Client: My target is a bacterial histidinol-phosphatase, and my binder is a nanobody. How does the starting design sit?

Target: MFEEELAFAGDLAGAAGEIALSLFGTDLRVKLKPDHSPVTEADTSIEAMVRERVRERYPSDAVLGEEGGLEGGGSRRWIVDPIDATKNFADGVQIWGTLIALAVDDEPVLGVVNAPALGERYEAVRGGGARLNGQPIRVSRADRLNRAFVLHGSVELVLEGPYAAPLQEVFRDARRNRGFGDFWGHMLVARGSADAMFERELATWDFAAVQVIVEEAGGRVTTFEGGPLEHGGSVLSTNRVLHDEILARLKGSAW

Starting design: QLQLVESGGGLVQAGGSLRLSCTASGRTYGMGWFRQGPGKEREFVASISWSGSSTYYADSVKGRFTISRDNAKNTLYLQMNSLKSEDTAVYYCAKLRGGSPPEYYLANEQYNVWGKGTRVTVSS

Consultant: The structures, and every verdict on binding, are computed rather than measured. Numbering runs sequentially along each chain, not by an antibody scheme.

The binder's Arg27 and Lys95 form salt bridges with target Glu107 and Asp106, respectively. Its Trp50 and Ser51 meet the target loop carrying Pro228 and Glu230, while its long loop, from Arg97 to Tyr104, reaches target Leu70, Gly74, Asp106, Thr204 and His231.

Client: Report the expected outcome of S49N relative to the start.

Consultant: Likely comparable. Binder Ser49 only grazes target Glu230, whereas asparagine rests against it and adds a hydrogen bond. That bond may merely replace one with water. The starting design stays.

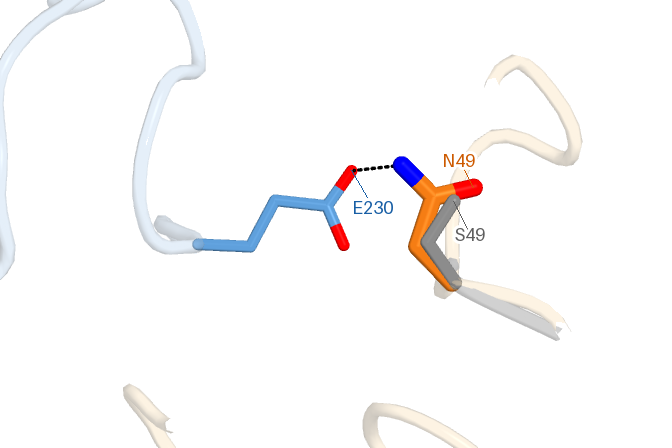
S49N beside target Glu230, with the old side chain gray, the new one orange and target residues blue. Throughout, dashed lines are the polar contacts of just the one model drawn; the discussion ignores those that don't recur across predictions.

Client: Is binding enhanced by Y104W?

Consultant: No, it is predicted to be greatly diminished. Binder Tyr104 lies against target Leu70 and hydrogen-bonds to its backbone. The tryptophan design cannot be placed reliably, so I can only infer that a larger ring without the hydroxyl fits poorly.

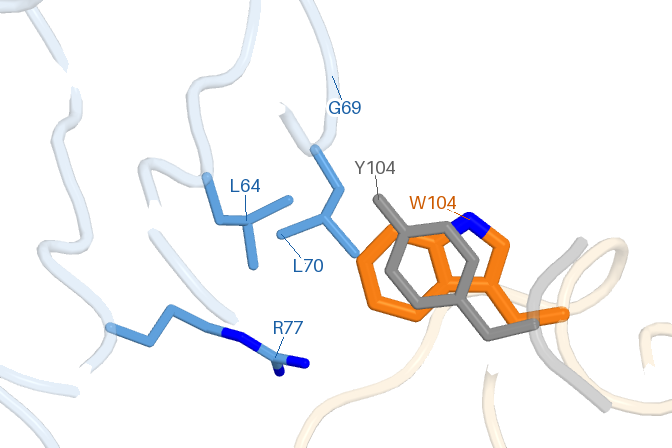
Y104W with target Leu64, Gly69, Leu70 and Arg77.

Client: What is the expected affinity change for G99L?

Consultant: None to speak of. Leucine keeps glycine's backbone hydrogen bond to target Thr204 and nestles against target Asp106, Pro108, Thr204 and Phe207. However, binder Arg27 loses its salt bridge, perhaps cancelling the gain. Glycine stays.

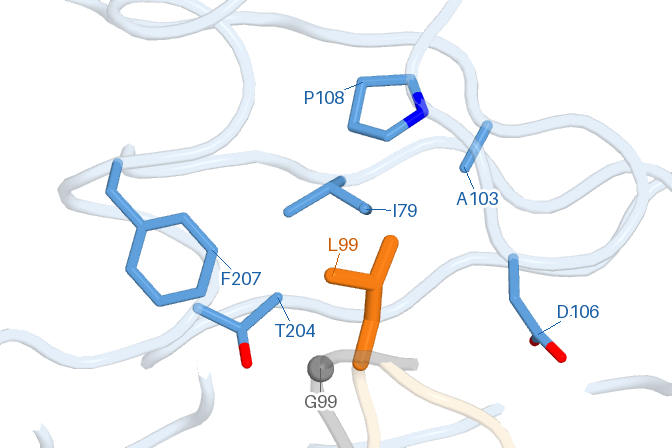
G99L among target Asp106, Pro108, Thr204 and Phe207.

Client: Tell me plainly whether R97P helps or harms.

Consultant: It harms predicted binding badly. Binder Arg97 hydrogen-bonds to the backbone of target Gly74, despite the like charge of target Arg77 nearby. With proline, no dependable pose emerges. Removing the long side chain and restricting the backbone could both contribute.

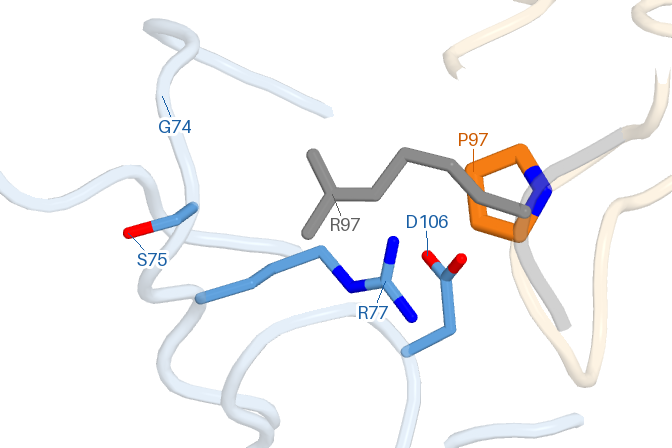
R97P near target Gly74, Arg77 and Asp106.

Client: How should G98Q compare with the best design so far?

Consultant: Predicted binding improves. Glutamine preserves the backbone hydrogen bond to target Asp106, and its amide reaches the backbone of target Leu229. That new bond appears to outweigh the loss of binder Arg27's salt bridge in this setting. G98Q is carried forward.

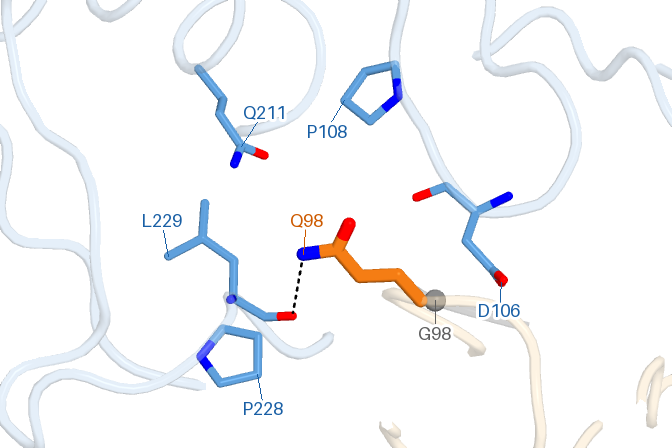
G98Q with target Asp106, Pro228 and Leu229.

Client: Does G99N enhance binding?

Consultant: No, modelled binding falls sharply. Binder Gly99 bonds through its backbone to target Thr204, but the asparagine design has no trustworthy pose to compare. A polar amide may suit these largely nonpolar surroundings less well than leucine does.

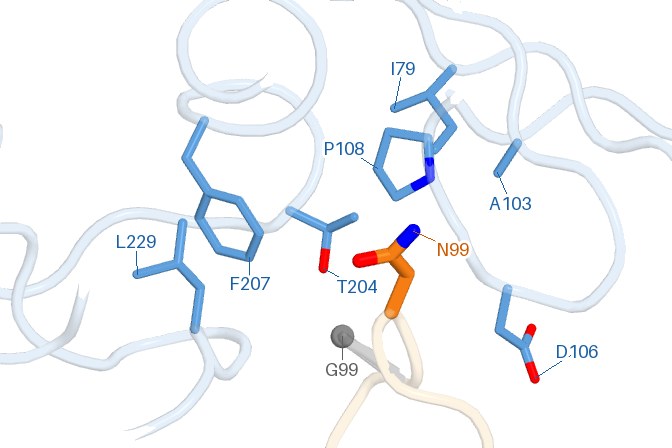
G99N among target Ile79, Pro108, Thr204 and Phe207.

Client: What affinity change is expected from S100L?

Consultant: An increase. Serine brushes target His231, and leucine makes only glancing contact with target Leu70, Arg77 and His231. Elsewhere, binder Gln98 gains a backbone hydrogen bond to target Arg77, while binder Gln110 loses its bond to that residue and binder Pro102 eases off His231. The direct contacts explain little, so leucine may act by resettling the loop. S100L joins G98Q in the best design so far.

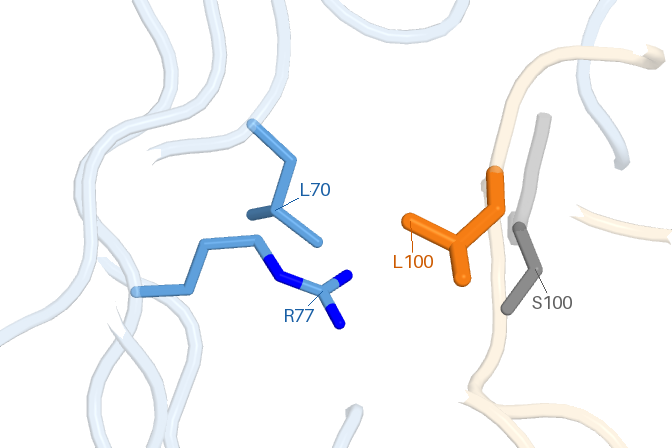
S100L beside target Leu70 and Arg77.

Client: Does P102E help or harm?

Consultant: It is predicted to harm. Proline and glutamate both merely skim target His231, so the contacts do not explain it. Proline's rigidity may help hold the binder's loop in shape.

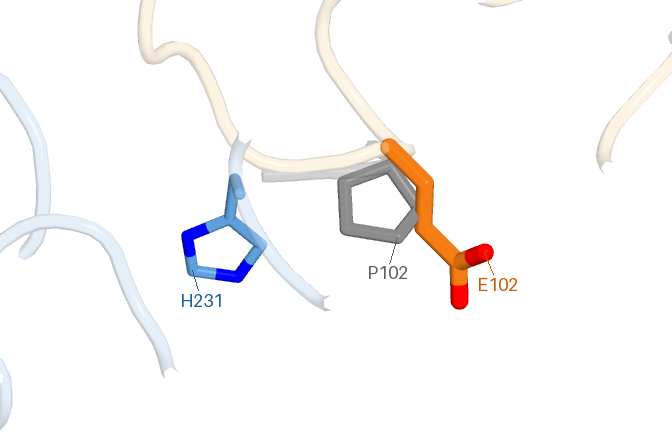
P102E beside target His231.

Client: Report the expected outcome of G99L, now alongside binder Gln98 and Leu100.

Consultant: Likely impaired. Leucine again keeps the backbone bond to target Thr204 and presses against target Pro108 and Phe207. This time, binder Lys95's salt bridge and Gln98's backbone bond to target Asp106 are lost, although binder Pro102 regains contact with target His231. The cost of leucine seems to depend on its neighbours.

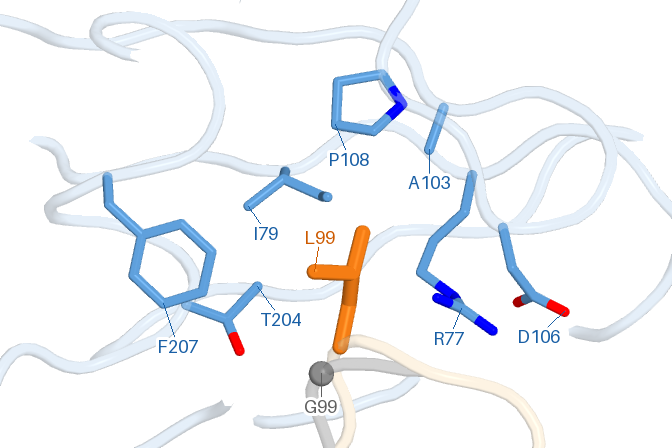
G99L with target Arg77, Asp106, Pro108, Thr204 and Phe207.

Client: Is binding enhanced by S49K?

Consultant: No, it is essentially unaltered in the prediction. Where serine hardly reaches target Glu230, lysine lies along it and hydrogen-bonds to the backbone of target His231. Binder Ser51's side-chain bond to Glu230 and binder Lys95's salt bridge disappear, suggesting an even trade. Serine stays.

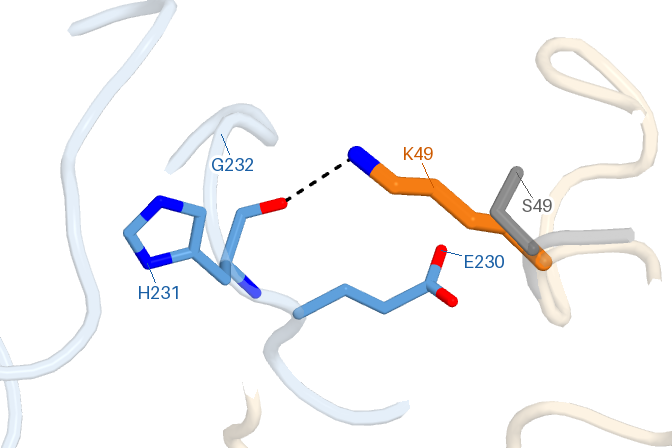
S49K near target Glu230, His231 and Gly232.

Client: What is the expected affinity change for W50V?

Consultant: A decrease. Tryptophan covers target Gly227 and Pro228. Valine touches target Pro228 and Glu230 and keeps the backbone bond to the latter, but gives up Gly227, and binder Gln98 loses its bond to target Leu229. A broad ring probably covers this loop better.

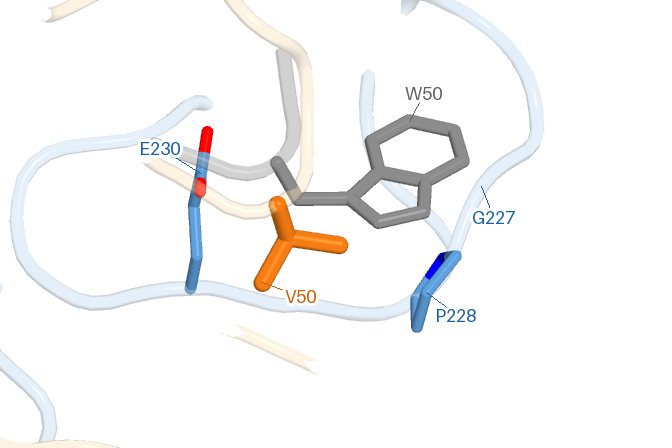
W50V against target Gly227, Pro228 and Glu230.

Client: Plainly, does Q98G help or harm?

Consultant: It helps predicted binding. Glycine gives up glutamine's bond to target Leu229 and its packing against target Asp106, yet keeps the backbone bonds to target Arg77 and Asp106. Binder Arg27 replaces binder Tyr29 against target Pro228. With Leu100 in the binder's loop, glutamine apparently costs more than it supplies. Gly98 and Leu100 are carried forward.

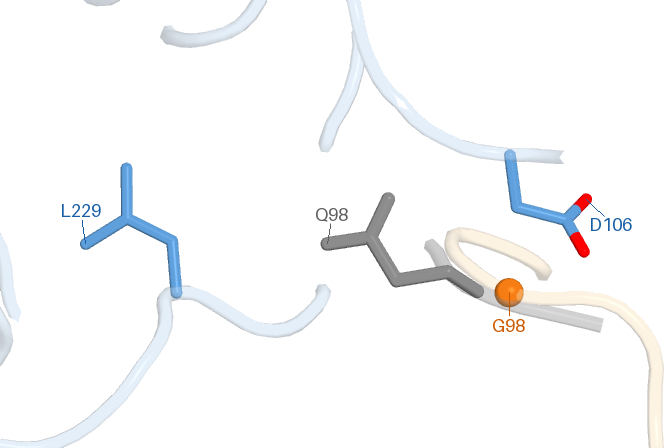
Q98G with target Asp106 and Leu229.

Client: How should S51N compare with the best design so far?

Consultant: Expect severely impaired binding. Binder Ser51 hydrogen-bonds to target Glu230 through both backbone and side chain, while asparagine scarcely meets it. Binder Trp50 gains contact with Glu230 without making up the loss. The short hydroxyl seems to match the spacing here.

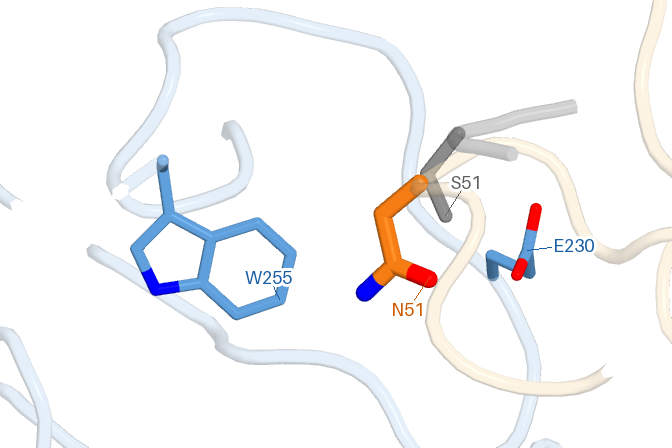
S51N near target Glu230 and Trp255.

Client: Does G98K enhance binding?

Consultant: No, computed binding is much diminished. Lysine retains glycine's backbone bonds, leans on target Asp106 and Glu107, and forms a salt bridge with the latter. Binder Arg97 also pairs with Asp106. But binder Arg27 loses its hold on target Glu107 and Pro228, and binder Tyr29 moves from Asp106 to Pro228. Lysine appears to displace an existing charge partner and disturb the packing around it.

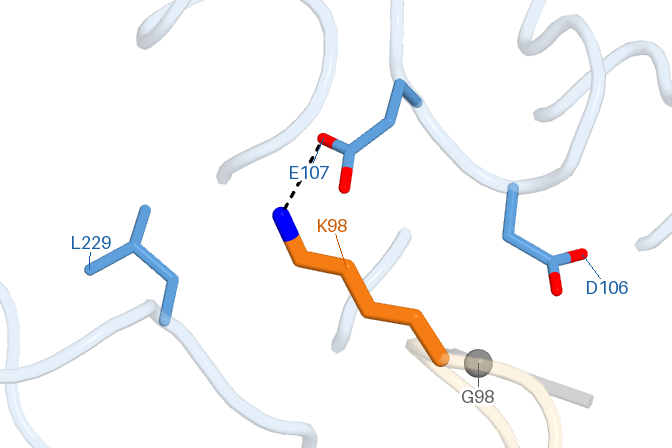
G98K with target Asp106, Glu107 and Leu229.

Client: What affinity change is expected from P101T?

Consultant: A large decrease. Binder Pro101 sits against target Trp205 and His231, whereas threonine only grazes target Arg77, Asp106 and His231. The pose shifts: binder Gly99 and Leu100 find new contacts, but binder Arg27 lets go of target Glu107 and Pro228, and binder Tyr29 leaves Asp106. Proline probably supplies both a nonpolar surface and the loop's shape.

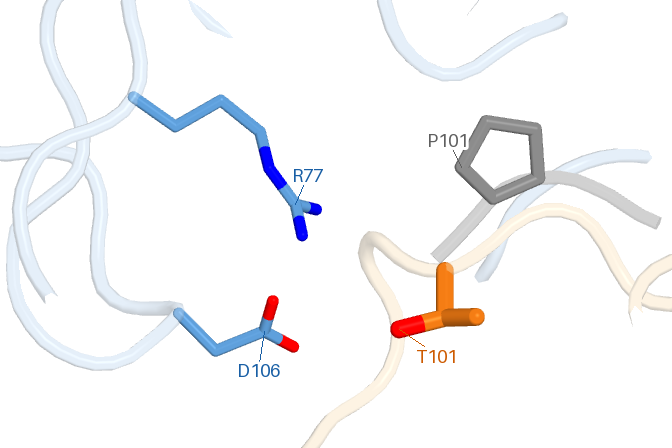
P101T near target Arg77 and Asp106, with the old binder laid onto the new pose.

Client: Tell me whether Q110W helps or harms.

Consultant: It harms, according to the prediction. Glutamine hardly touches target Leu70, while tryptophan rests on it, and binder Leu100 gains contact with target Leu64. These gains leave the decline unexplained.

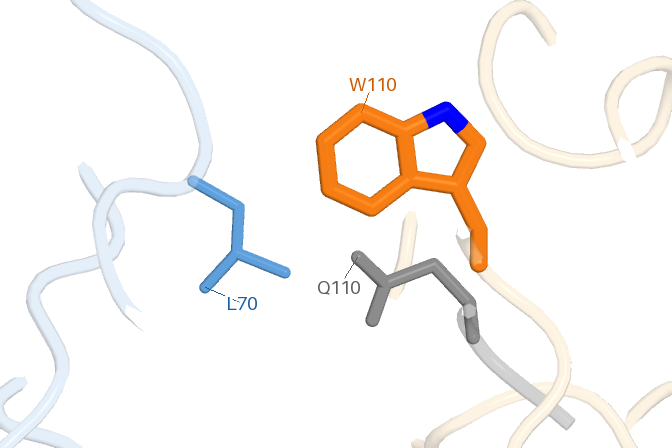
Q110W beside target Leu70.

Client: Report the expected outcome of G98L.

Consultant: Likely much impaired. Leucine keeps glycine's backbone bonds and lies against target Asp106, which also gains a hydrogen bond from binder Asn112. Yet binder Tyr29 again trades Asp106 for target Pro228, and binder Arg27 leaves Pro228. Glutamine and lysine show that arrangement too, suggesting that a side chain here crowds Tyr29.

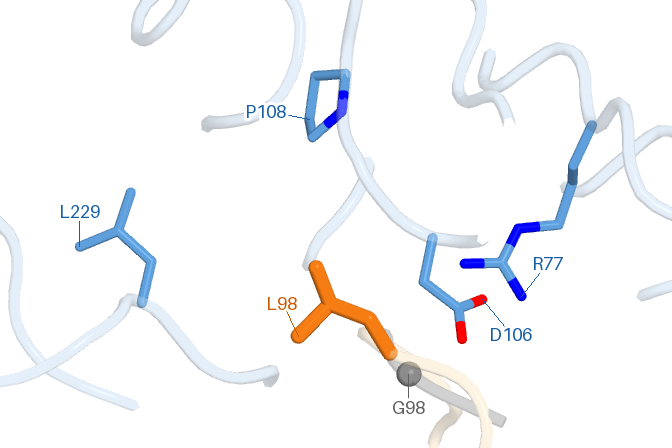
G98L among target Arg77, Asp106, Pro108 and Leu229.

Client: Which design ranks best overall?

Consultant: The one carrying S100L alone, since position 98 returns to glycine. Its modelled interface is confident, and it is predicted to bind far better than the start.

Final design: QLQLVESGGGLVQAGGSLRLSCTASGRTYGMGWFRQGPGKEREFVASISWSGSSTYYADSVKGRFTISRDNAKNTLYLQMNSLKSEDTAVYYCAKLRGGLPPEYYLANEQYNVWGKGTRVTVSS

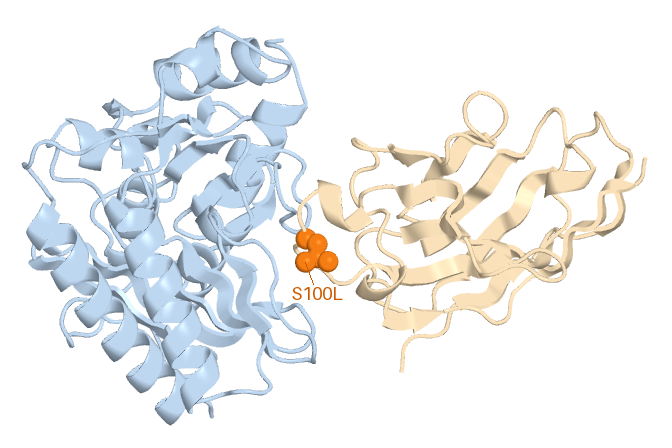
The final complex, with the target pale blue, the binder pale orange and the S100L side chain as orange spheres.

Client: What does this target want from a binder?

Consultant: The predictions favor positive charges at binder positions 27 and 95, facing target Glu107 and Asp106, with binder Tyr29 alongside. At the target loop bearing Pro228 and Glu230, they favor a broad ring at binder position 50 and a small hydroxyl at 51. The binder's long loop does best with Arg97 and Tyr104 bonding to the target backbone, prolines at 101 and 102, and leucine at 100, whose benefit seems indirect.

With that leucine present, binder positions 98 and 99 are best left as glycines, bonding through their backbones. Position 49 tolerates asparagine or lysine without benefit. Avoid proline at 97, tryptophan at 104 or 110, and side chains that win new contacts by disturbing those around target Asp106, Glu107 and Glu230.